Interviewer: A leucine sits on a helix of our target, an EthD domain-containing protein from a Gammaproteobacteria bacterium, with a glutamate right beside it. Here are the sequences.

Target: MVKLTICAKRRADLTHEQFDAYWRDEHGPLVRSTTEFSRHIRAYVQCHGVGSAGAFGGGSDWDGIAELWFDDVESMQRAFAEPRYLEVIRPDELKFVDIEGCVSYVSEELKVI

Starting binder: NRDSQIAWYIRVIRKEIAIYRRKLREAEGASSAAAAAEAAEDVEDTLKVLRYYIRQLLRLLRSQ

Predicted structure:
Amino acid sequence: MVKLTICAKRRADLTHEQFDAYWRDEHGPLVRSTTEFSRHIRAYVQCHGVGSAGAFGGGSDWDGIAELWFDDVESMQRAFAEPRYLEVIRPDELKFVDIEGCVSYVSEELKVI
Amino acid sequence: NRDSQIAWYIRVIRKEIAIYRRKLREAEGASSAAAAAEAAEDVEDTLKVLRYYIRQLLRLLRSQ
Repeated sequence: MVKLTICAKRRADLTHEQFDAYWRDEHGPLVRSTTEFSRHIRAYVQCHGVGSAGAFGGGSDWDGIAELWFDDVESMQRAFAEPRYLEVIRPDELKFVDIEGCVSYVSEELKVI
Repeated sequence: NRDSQIAWYIRVIRKEIAIYRRKLREAEGASSAAAAAEAAEDVEDTLKVLRYYIRQLLRLLRSQ
């Protein structure tokens, strides 16, 4: 089981609220209904920024964090190479995400508590 | 590893080129000004995505 974490920035011409609403109401359901892509995903969690958290920051640098779980790296790579992802999901990301400004990290979880 | 990352980007770029060619054919077949404008936007979005993947591949090739 691997986890993909994506720290996302909004398009420069959107407010955070516009990014948040589109991601929640348009993009999320589109991902869920695009079964050629979503069948690879064990879980998809949208982490919506709550603004400044004082000394902890984070929210001001990113508009949101996506968390996606896959069986392994090969399954993840296969998911993001799906023609339906490239044709439907990736172009939809252009409507609200600055794709050059995002960073991603692939990890294995170790539950400490 | 780096070699498997390069192979993955090449595979995705080839798929994105095929999508781009299909969207060009759709734009050429558009029957109204509104349909032509929408198709042109789809082509531009596909090009933006394609350029992004090419840029990532170039970064991997330069990271020696």

How does the binder meet that leucine?

Designer: With both its helices, though every structure and outcome here is computed rather than measured. The leucine is the target's Leu86, covered by Val12, Lys15 and Ile19 from the binder's first helix and Tyr53 from its second. Binder Trp8 lies against target Gln77 and Phe80, while the second helix runs past target Arg90, Leu94, Ile99 and Glu100. The binder ends at residue 64, so higher numbers always belong to the target. Each trial is compared with the baseline, the best design so far.

Interviewer: What happens with V12E, E16I, I19V and Q56R together?

Designer: Predicted affinity falls sharply, and the model cannot place the binder reliably. Val12 and Ile19 both touch Leu86 in the baseline, so charging one and shortening the other may spoil that greasy contact, but four mutations share the blame.

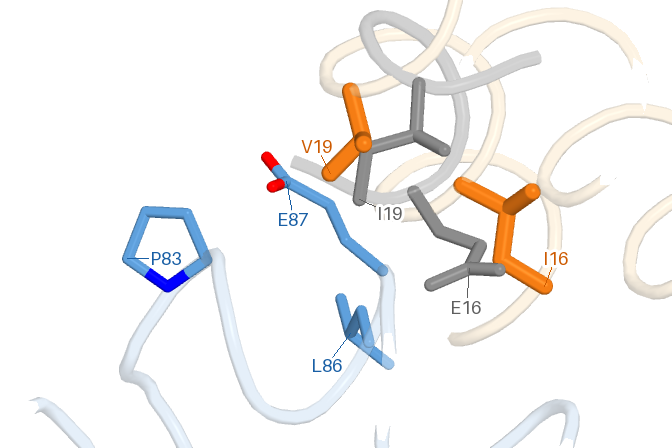
I19V and E16I near target Pro83, Leu86 and Glu87, with old side chains gray, new ones orange and target residues blue. Here and below, any dashes link polar atoms that lie close in one sampled model; the text follows the consensus of the predictions, so the two can differ.

Interviewer: And V49M, on the second helix?

Designer: That is a predicted loss. Methionine keeps valine's contacts with Arg90 and Leu94 and reaches Ile99, while binder Tyr52 loses touch with Arg90. The contacts don't clearly explain it, though a flexible chain may fit less snugly.

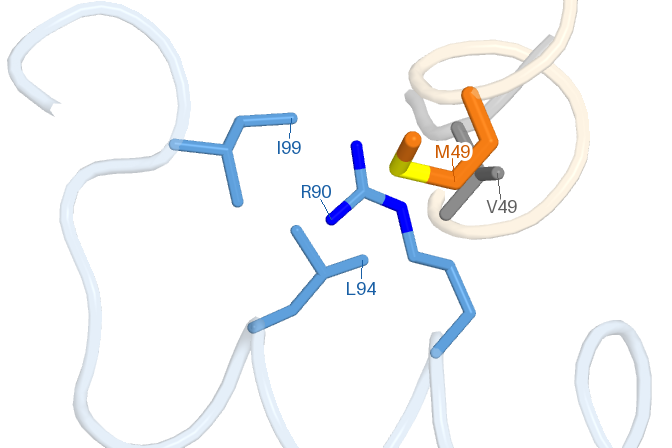
V49M with target Arg90, Leu94 and Ile99.

Interviewer: How about W8K, K15L, I19M and K48E?

Designer: The binder is far less likely to bind, by the model, and has no dependable pose. Trp8 offers Phe80 a broad ring and hydrogen-bonds to the Gln77 backbone, a combination lysine would struggle to match. Its part isn't isolated, however.

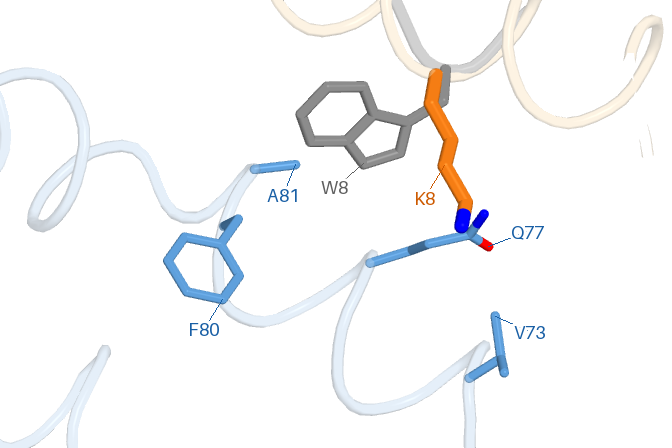
W8K laid onto the earlier pose, with target Val73, Gln77, Phe80 and Ala81.

Interviewer: What does V12S do alone?

Designer: It brings a large predicted loss, with no trustworthy placement. Valine nestles against Ala81 and Leu86. Serine is smaller and polar, so I infer that this spot needs nonpolar bulk, which also fits the earlier glutamate variant.

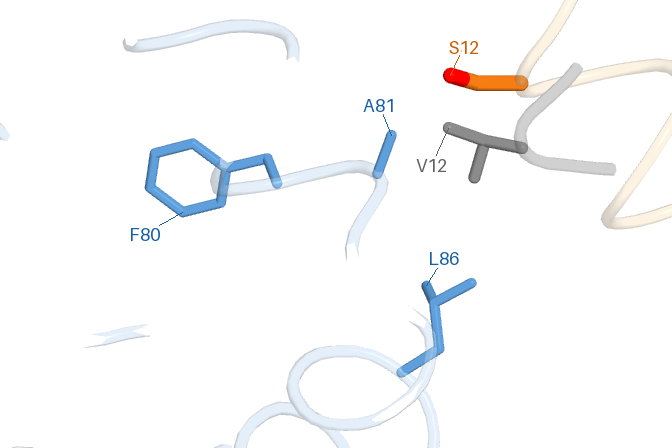
V12S with target Phe80, Ala81 and Leu86.

Interviewer: And V49I?

Designer: Predicted affinity rises sharply. Isoleucine holds on to Arg90 and Leu94 and adds Pro91. It keeps valine's branched shape with one more carbon, which probably fills space that methionine fits poorly. This becomes the baseline.

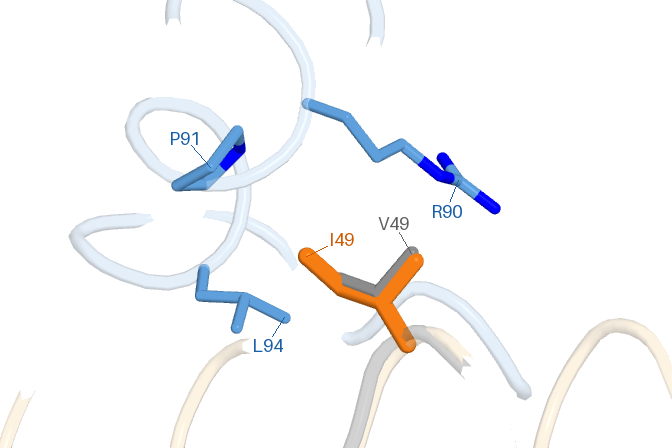
V49I with target Arg90, Pro91 and Leu94.

Interviewer: What about K15R, I19M, I49R and Y52F?

Designer: They are predicted to diminish binding greatly, and the pose becomes uncertain. Ile49 gives way to a positive charge beside Arg90, and Tyr52, which lies along Arg90, Ile99 and Glu100, loses its hydroxyl. This trial can't separate those from the first-helix mutations.

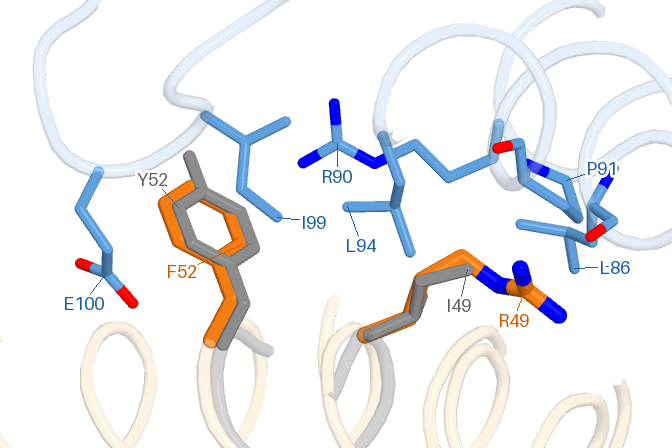
Y52F and I49R laid onto the earlier pose, with target Leu86, Arg90, Pro91, Leu94, Ile99 and Glu100.

Interviewer: Then E16R, D45P, K48E and Y53D?

Designer: Predicted affinity decreases steeply. Arg16 gains a hydrogen bond to the Leu86 backbone, and binder Ser4 gains one to Gln77. But Asp53 gives up tyrosine's contact with Leu86 and its hydrogen bond to Arg90, and Pro45 only grazes the target and may distort its helix. Either could outweigh the new bonds.

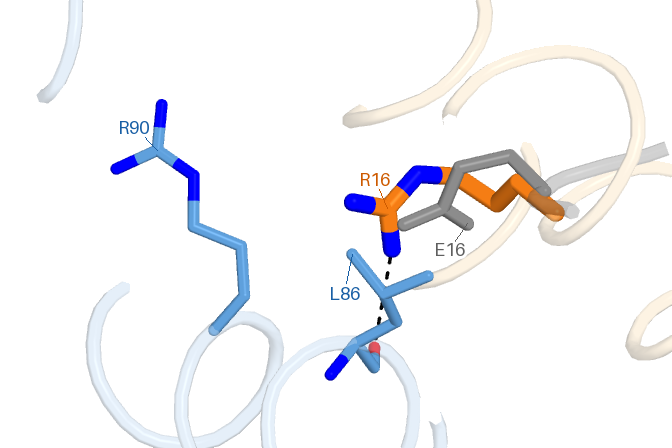
E16R with target Leu86 and Arg90.

Interviewer: What about I49R by itself?

Designer: A large predicted loss, with no reliable pose. Arginine puts a long, charged chain where isoleucine fits among Arg90, Pro91 and Leu94, so crowding and repulsion are both plausible. It could account for the earlier combination that contains it.

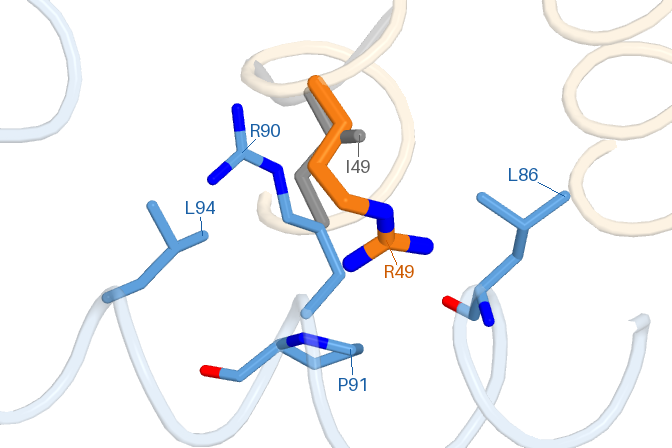
I49R laid onto the earlier pose, with target Leu86, Arg90, Pro91 and Leu94.

Interviewer: And I19Y?

Designer: By the model, the binder is much less likely to bind, and its position is unresolved. Ile19 rests on Leu86 and Glu87, and a large, flat ring presumably can't settle into the same space.

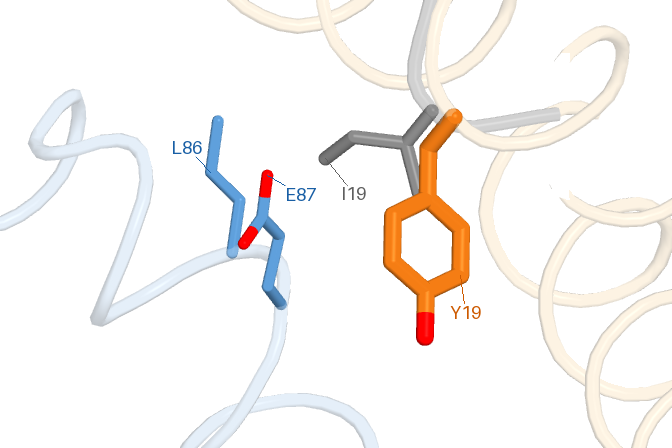
I19Y laid onto the earlier pose, with target Leu86 and Glu87.

Interviewer: How does K15T fare?

Designer: It is predicted to boost binding. Lysine's hydrogen bond to the Ala81 backbone goes, but threonine keeps Leu86 and picks up Pro83. Binder Arg11 now meets Ala81, while Tyr52 leaves Arg90. A short, branched side chain may let the first helix sit more closely. K15T joins the baseline.

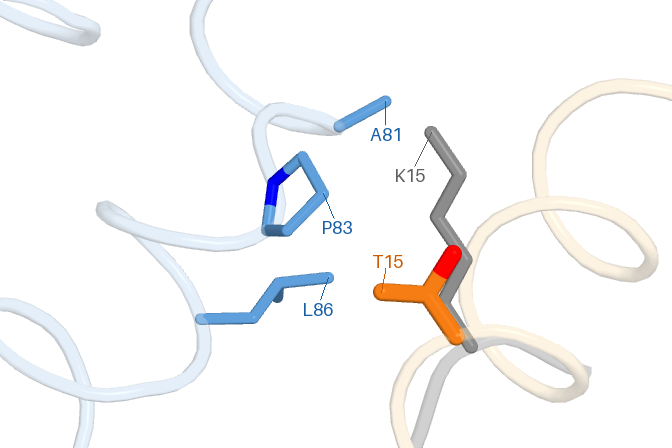
K15T with target Ala81, Pro83 and Leu86.

Interviewer: What does R11Y do?

Designer: Predicted affinity falls. Tyrosine touches Ala81 just as arginine does, so the contacts offer no explanation.

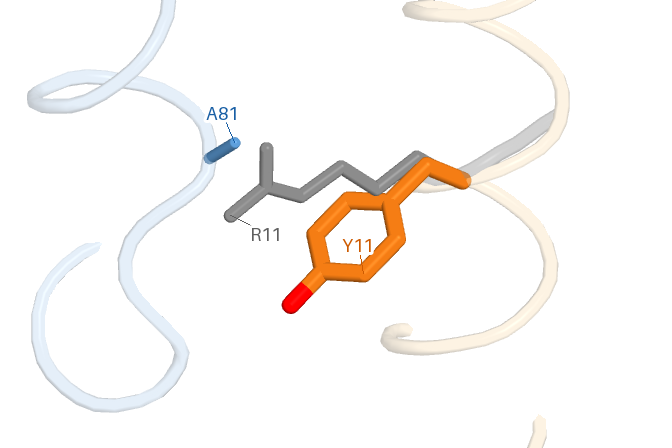
R11Y with target Ala81.

Interviewer: And Q5M, E16V, T46Q and K48E?

Designer: Together they give a predicted gain. Val16 replaces a charge against Leu86 with a nonpolar group, and Gln46 hydrogen-bonds to that leucine's backbone, where threonine made no lasting contact. Met5 brushes Gln77, and Glu48 stays on Leu94. Elsewhere, binder Lys23 meets Glu87, Asp45 meets Pro91, and Arg59 forms a salt bridge with Glu100. No single mutation can take the credit, and all four carry forward.

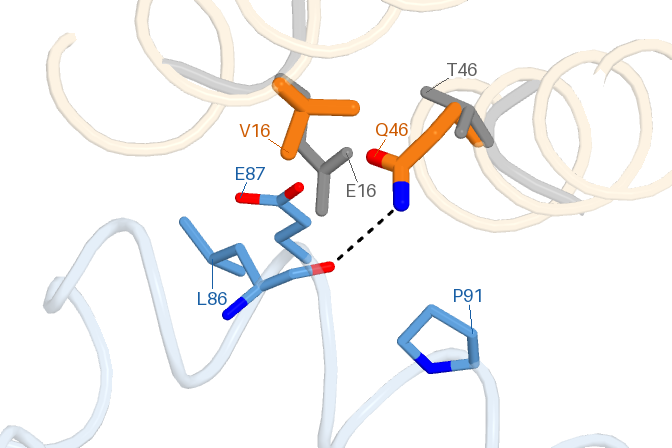
E16V and T46Q with target Leu86, Glu87 and Pro91.

Interviewer: What about I19T, Q46L, I49Y and R59I?

Designer: Predicted affinity decreases greatly, and no convincing pose emerges. Leucine can't make Gln46's side-chain hydrogen bond, nor isoleucine Arg59's salt bridge. Both interface isoleucines also change, one to a polar residue and one to a bulky ring, so there are several possible causes.

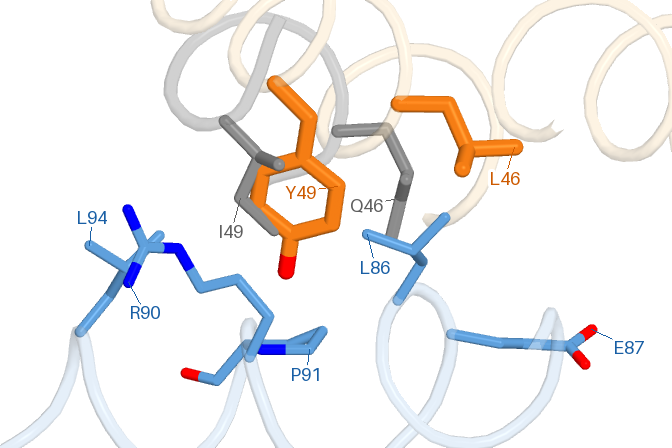
I49Y and Q46L with target Leu86, Glu87, Arg90, Pro91 and Leu94.

Interviewer: And I19L, E48D, R55Q and R59N?

Designer: Predicted affinity is about level, so the baseline stays. Leu19 preserves the contacts with Leu86 and Glu87, while Asp48 only skims Leu94. Both arginine salt bridges to Glu100 disappear, suggesting that those pairs contribute little, unless another mutation compensates.

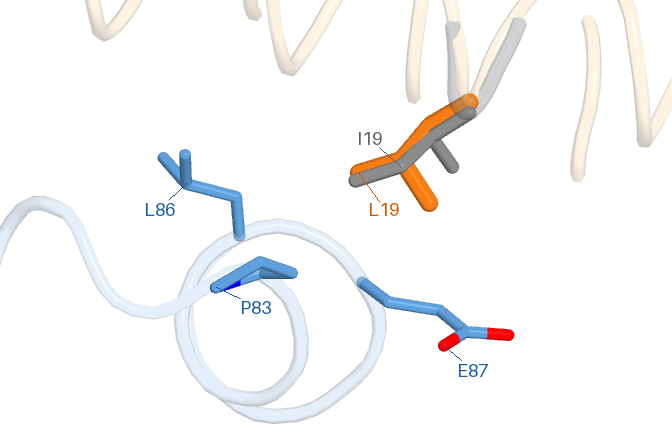
I19L with target Pro83, Leu86 and Glu87.

Interviewer: What does I19Y do on this baseline?

Designer: It is predicted to diminish binding, though less severely than before. Tyrosine keeps Glu87 but loses Leu86. Binder Lys23 also loses its contact and salt bridge with Glu87, and Asp45 leaves Pro91. That supports the idea that the ring fits badly here.

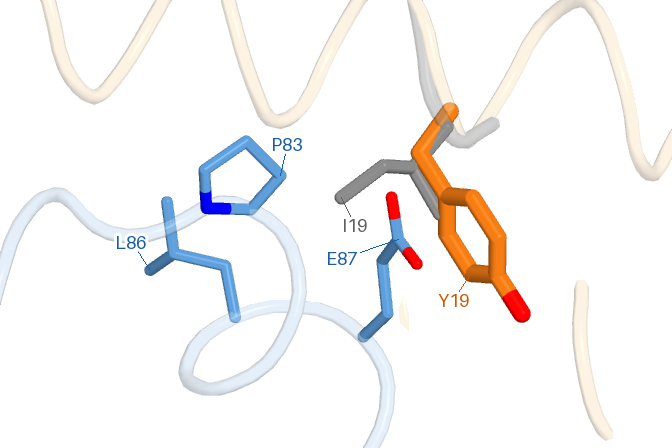
I19Y with target Pro83, Leu86 and Glu87.

Interviewer: And E48Q?

Designer: There is essentially no predicted change, and it isn't kept. Glutamine lies against Leu94 as glutamate and lysine do, so the carbon stem probably matters more than the charge at its tip.

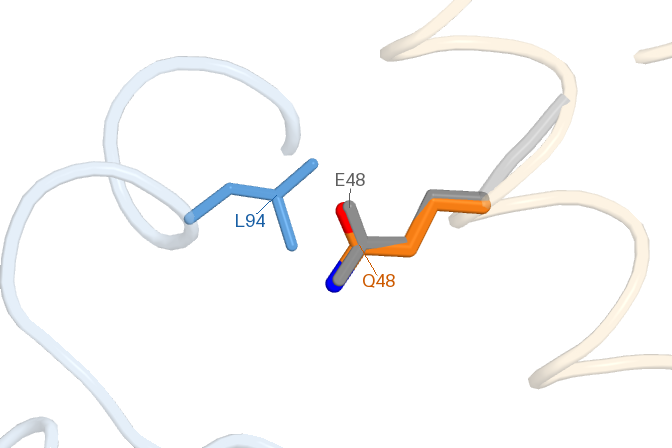
E48Q with target Leu94.

Interviewer: How about R11E, R22G, D45F and R55K?

Designer: The binder is about as likely to bind, by the model, and the baseline stands. Phe45 adds Lys95 to its contacts with Pro91 and Leu94, and Lys55 keeps the salt bridge to Glu100. Against that, Gly22 loses the bridge to Glu87, Arg59 loses its own, and Glu11 hardly reaches Ala81. The effects may cancel, or each may be small.

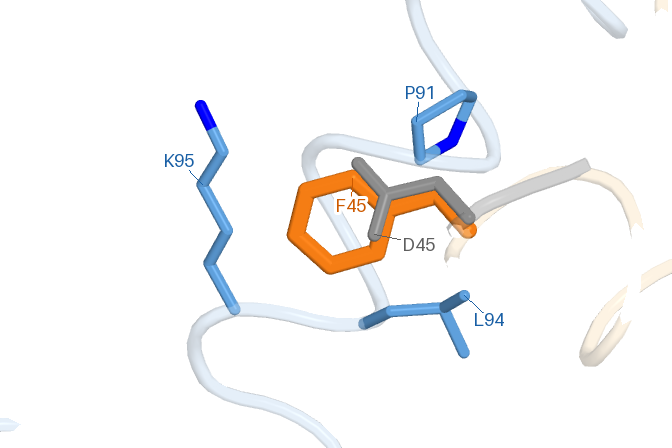
D45F with target Pro91, Leu94 and Lys95.

Interviewer: And R11Y, I19L, K23V and Y52E?

Designer: That set is a large predicted loss. Leu19 and Tyr11 keep their contacts, though R11Y alone is unfavorable. Val23 abandons Glu87, and Glu52 still touches Ile99 but puts a negative charge near Glu100. Tyr53's hydrogen bond to Arg90 and Arg59's salt bridge go too. Repulsion is a reasonable suspect, but it isn't isolated.

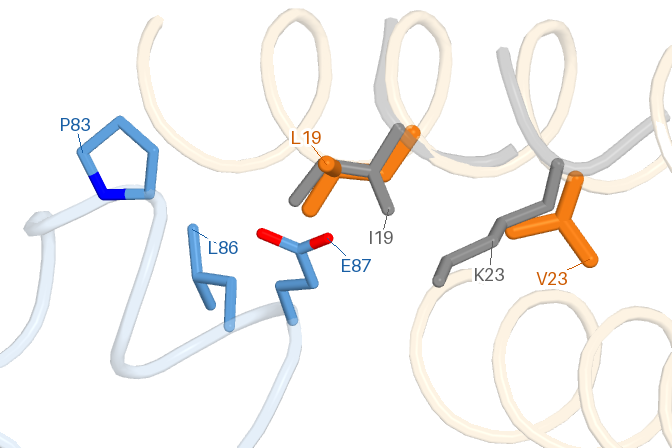
I19L and K23V with target Pro83, Leu86 and Glu87.

Interviewer: What about Q56K?

Designer: Predicted affinity hardly moves, so it isn't adopted. Glutamine only brushes Glu100, and lysine makes no stable contact despite its opposite charge. Arg11's contact with Ala81 and Arg59's salt bridge lapse at little apparent cost.

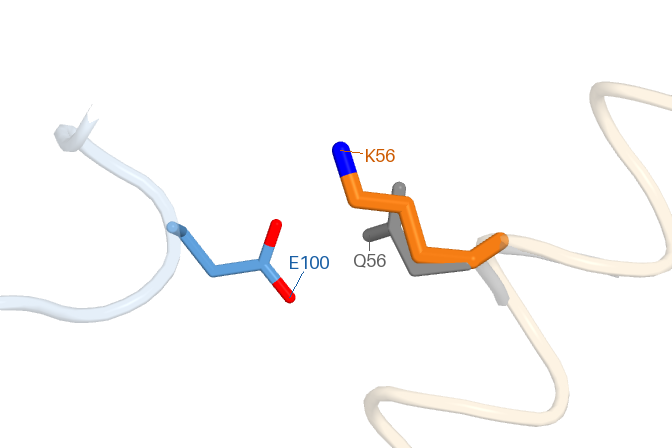
Q56K with target Glu100.

Interviewer: Which design comes out best?

Designer: The one carrying V49I, K15T, Q5M, E16V, T46Q and K48E. It is far more likely to bind than the start, by the model, and its interface is predicted with confidence.

Final binder: NRDSMIAWYIRVIRTVIAIYRRKLREAEGASSAAAAAEAAEDVEDQLEILRYYIRQLLRLLRSQ

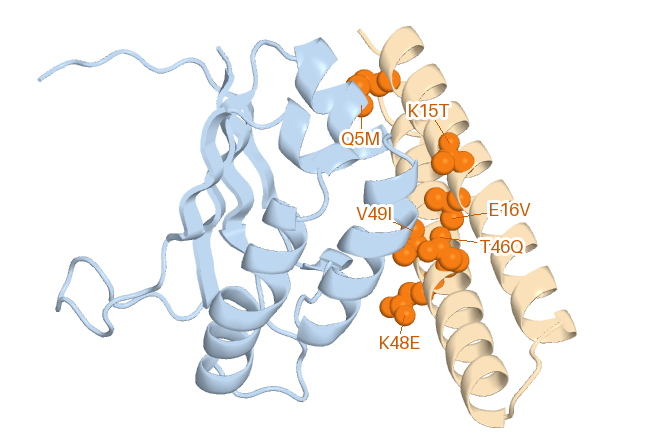
The final complex, with the target pale blue, the binder pale orange and side chains that differ from the start as orange spheres.

Interviewer: So what does this target want from a binder?

Designer: The predictions favor compact, largely nonpolar side chains around target Leu86: valine at binder position 12, threonine at 15, and isoleucine or perhaps leucine at 19. Against target Arg90, Pro91 and Leu94, they favor isoleucine at 49. Val16 and Gln46 suit Leu86 and its backbone, though their support comes from a group of mutations. Trp8, Tyr52 and Tyr53 look worth keeping, with the caveat that none is changed alone.

The salt bridges at the edges seem more negotiable, as does the charge at 48. The predictions argue against a small polar residue at 12, tyrosine at 11 or 19, methionine or arginine at 49, and probably a negative charge at 52, next to target Glu100.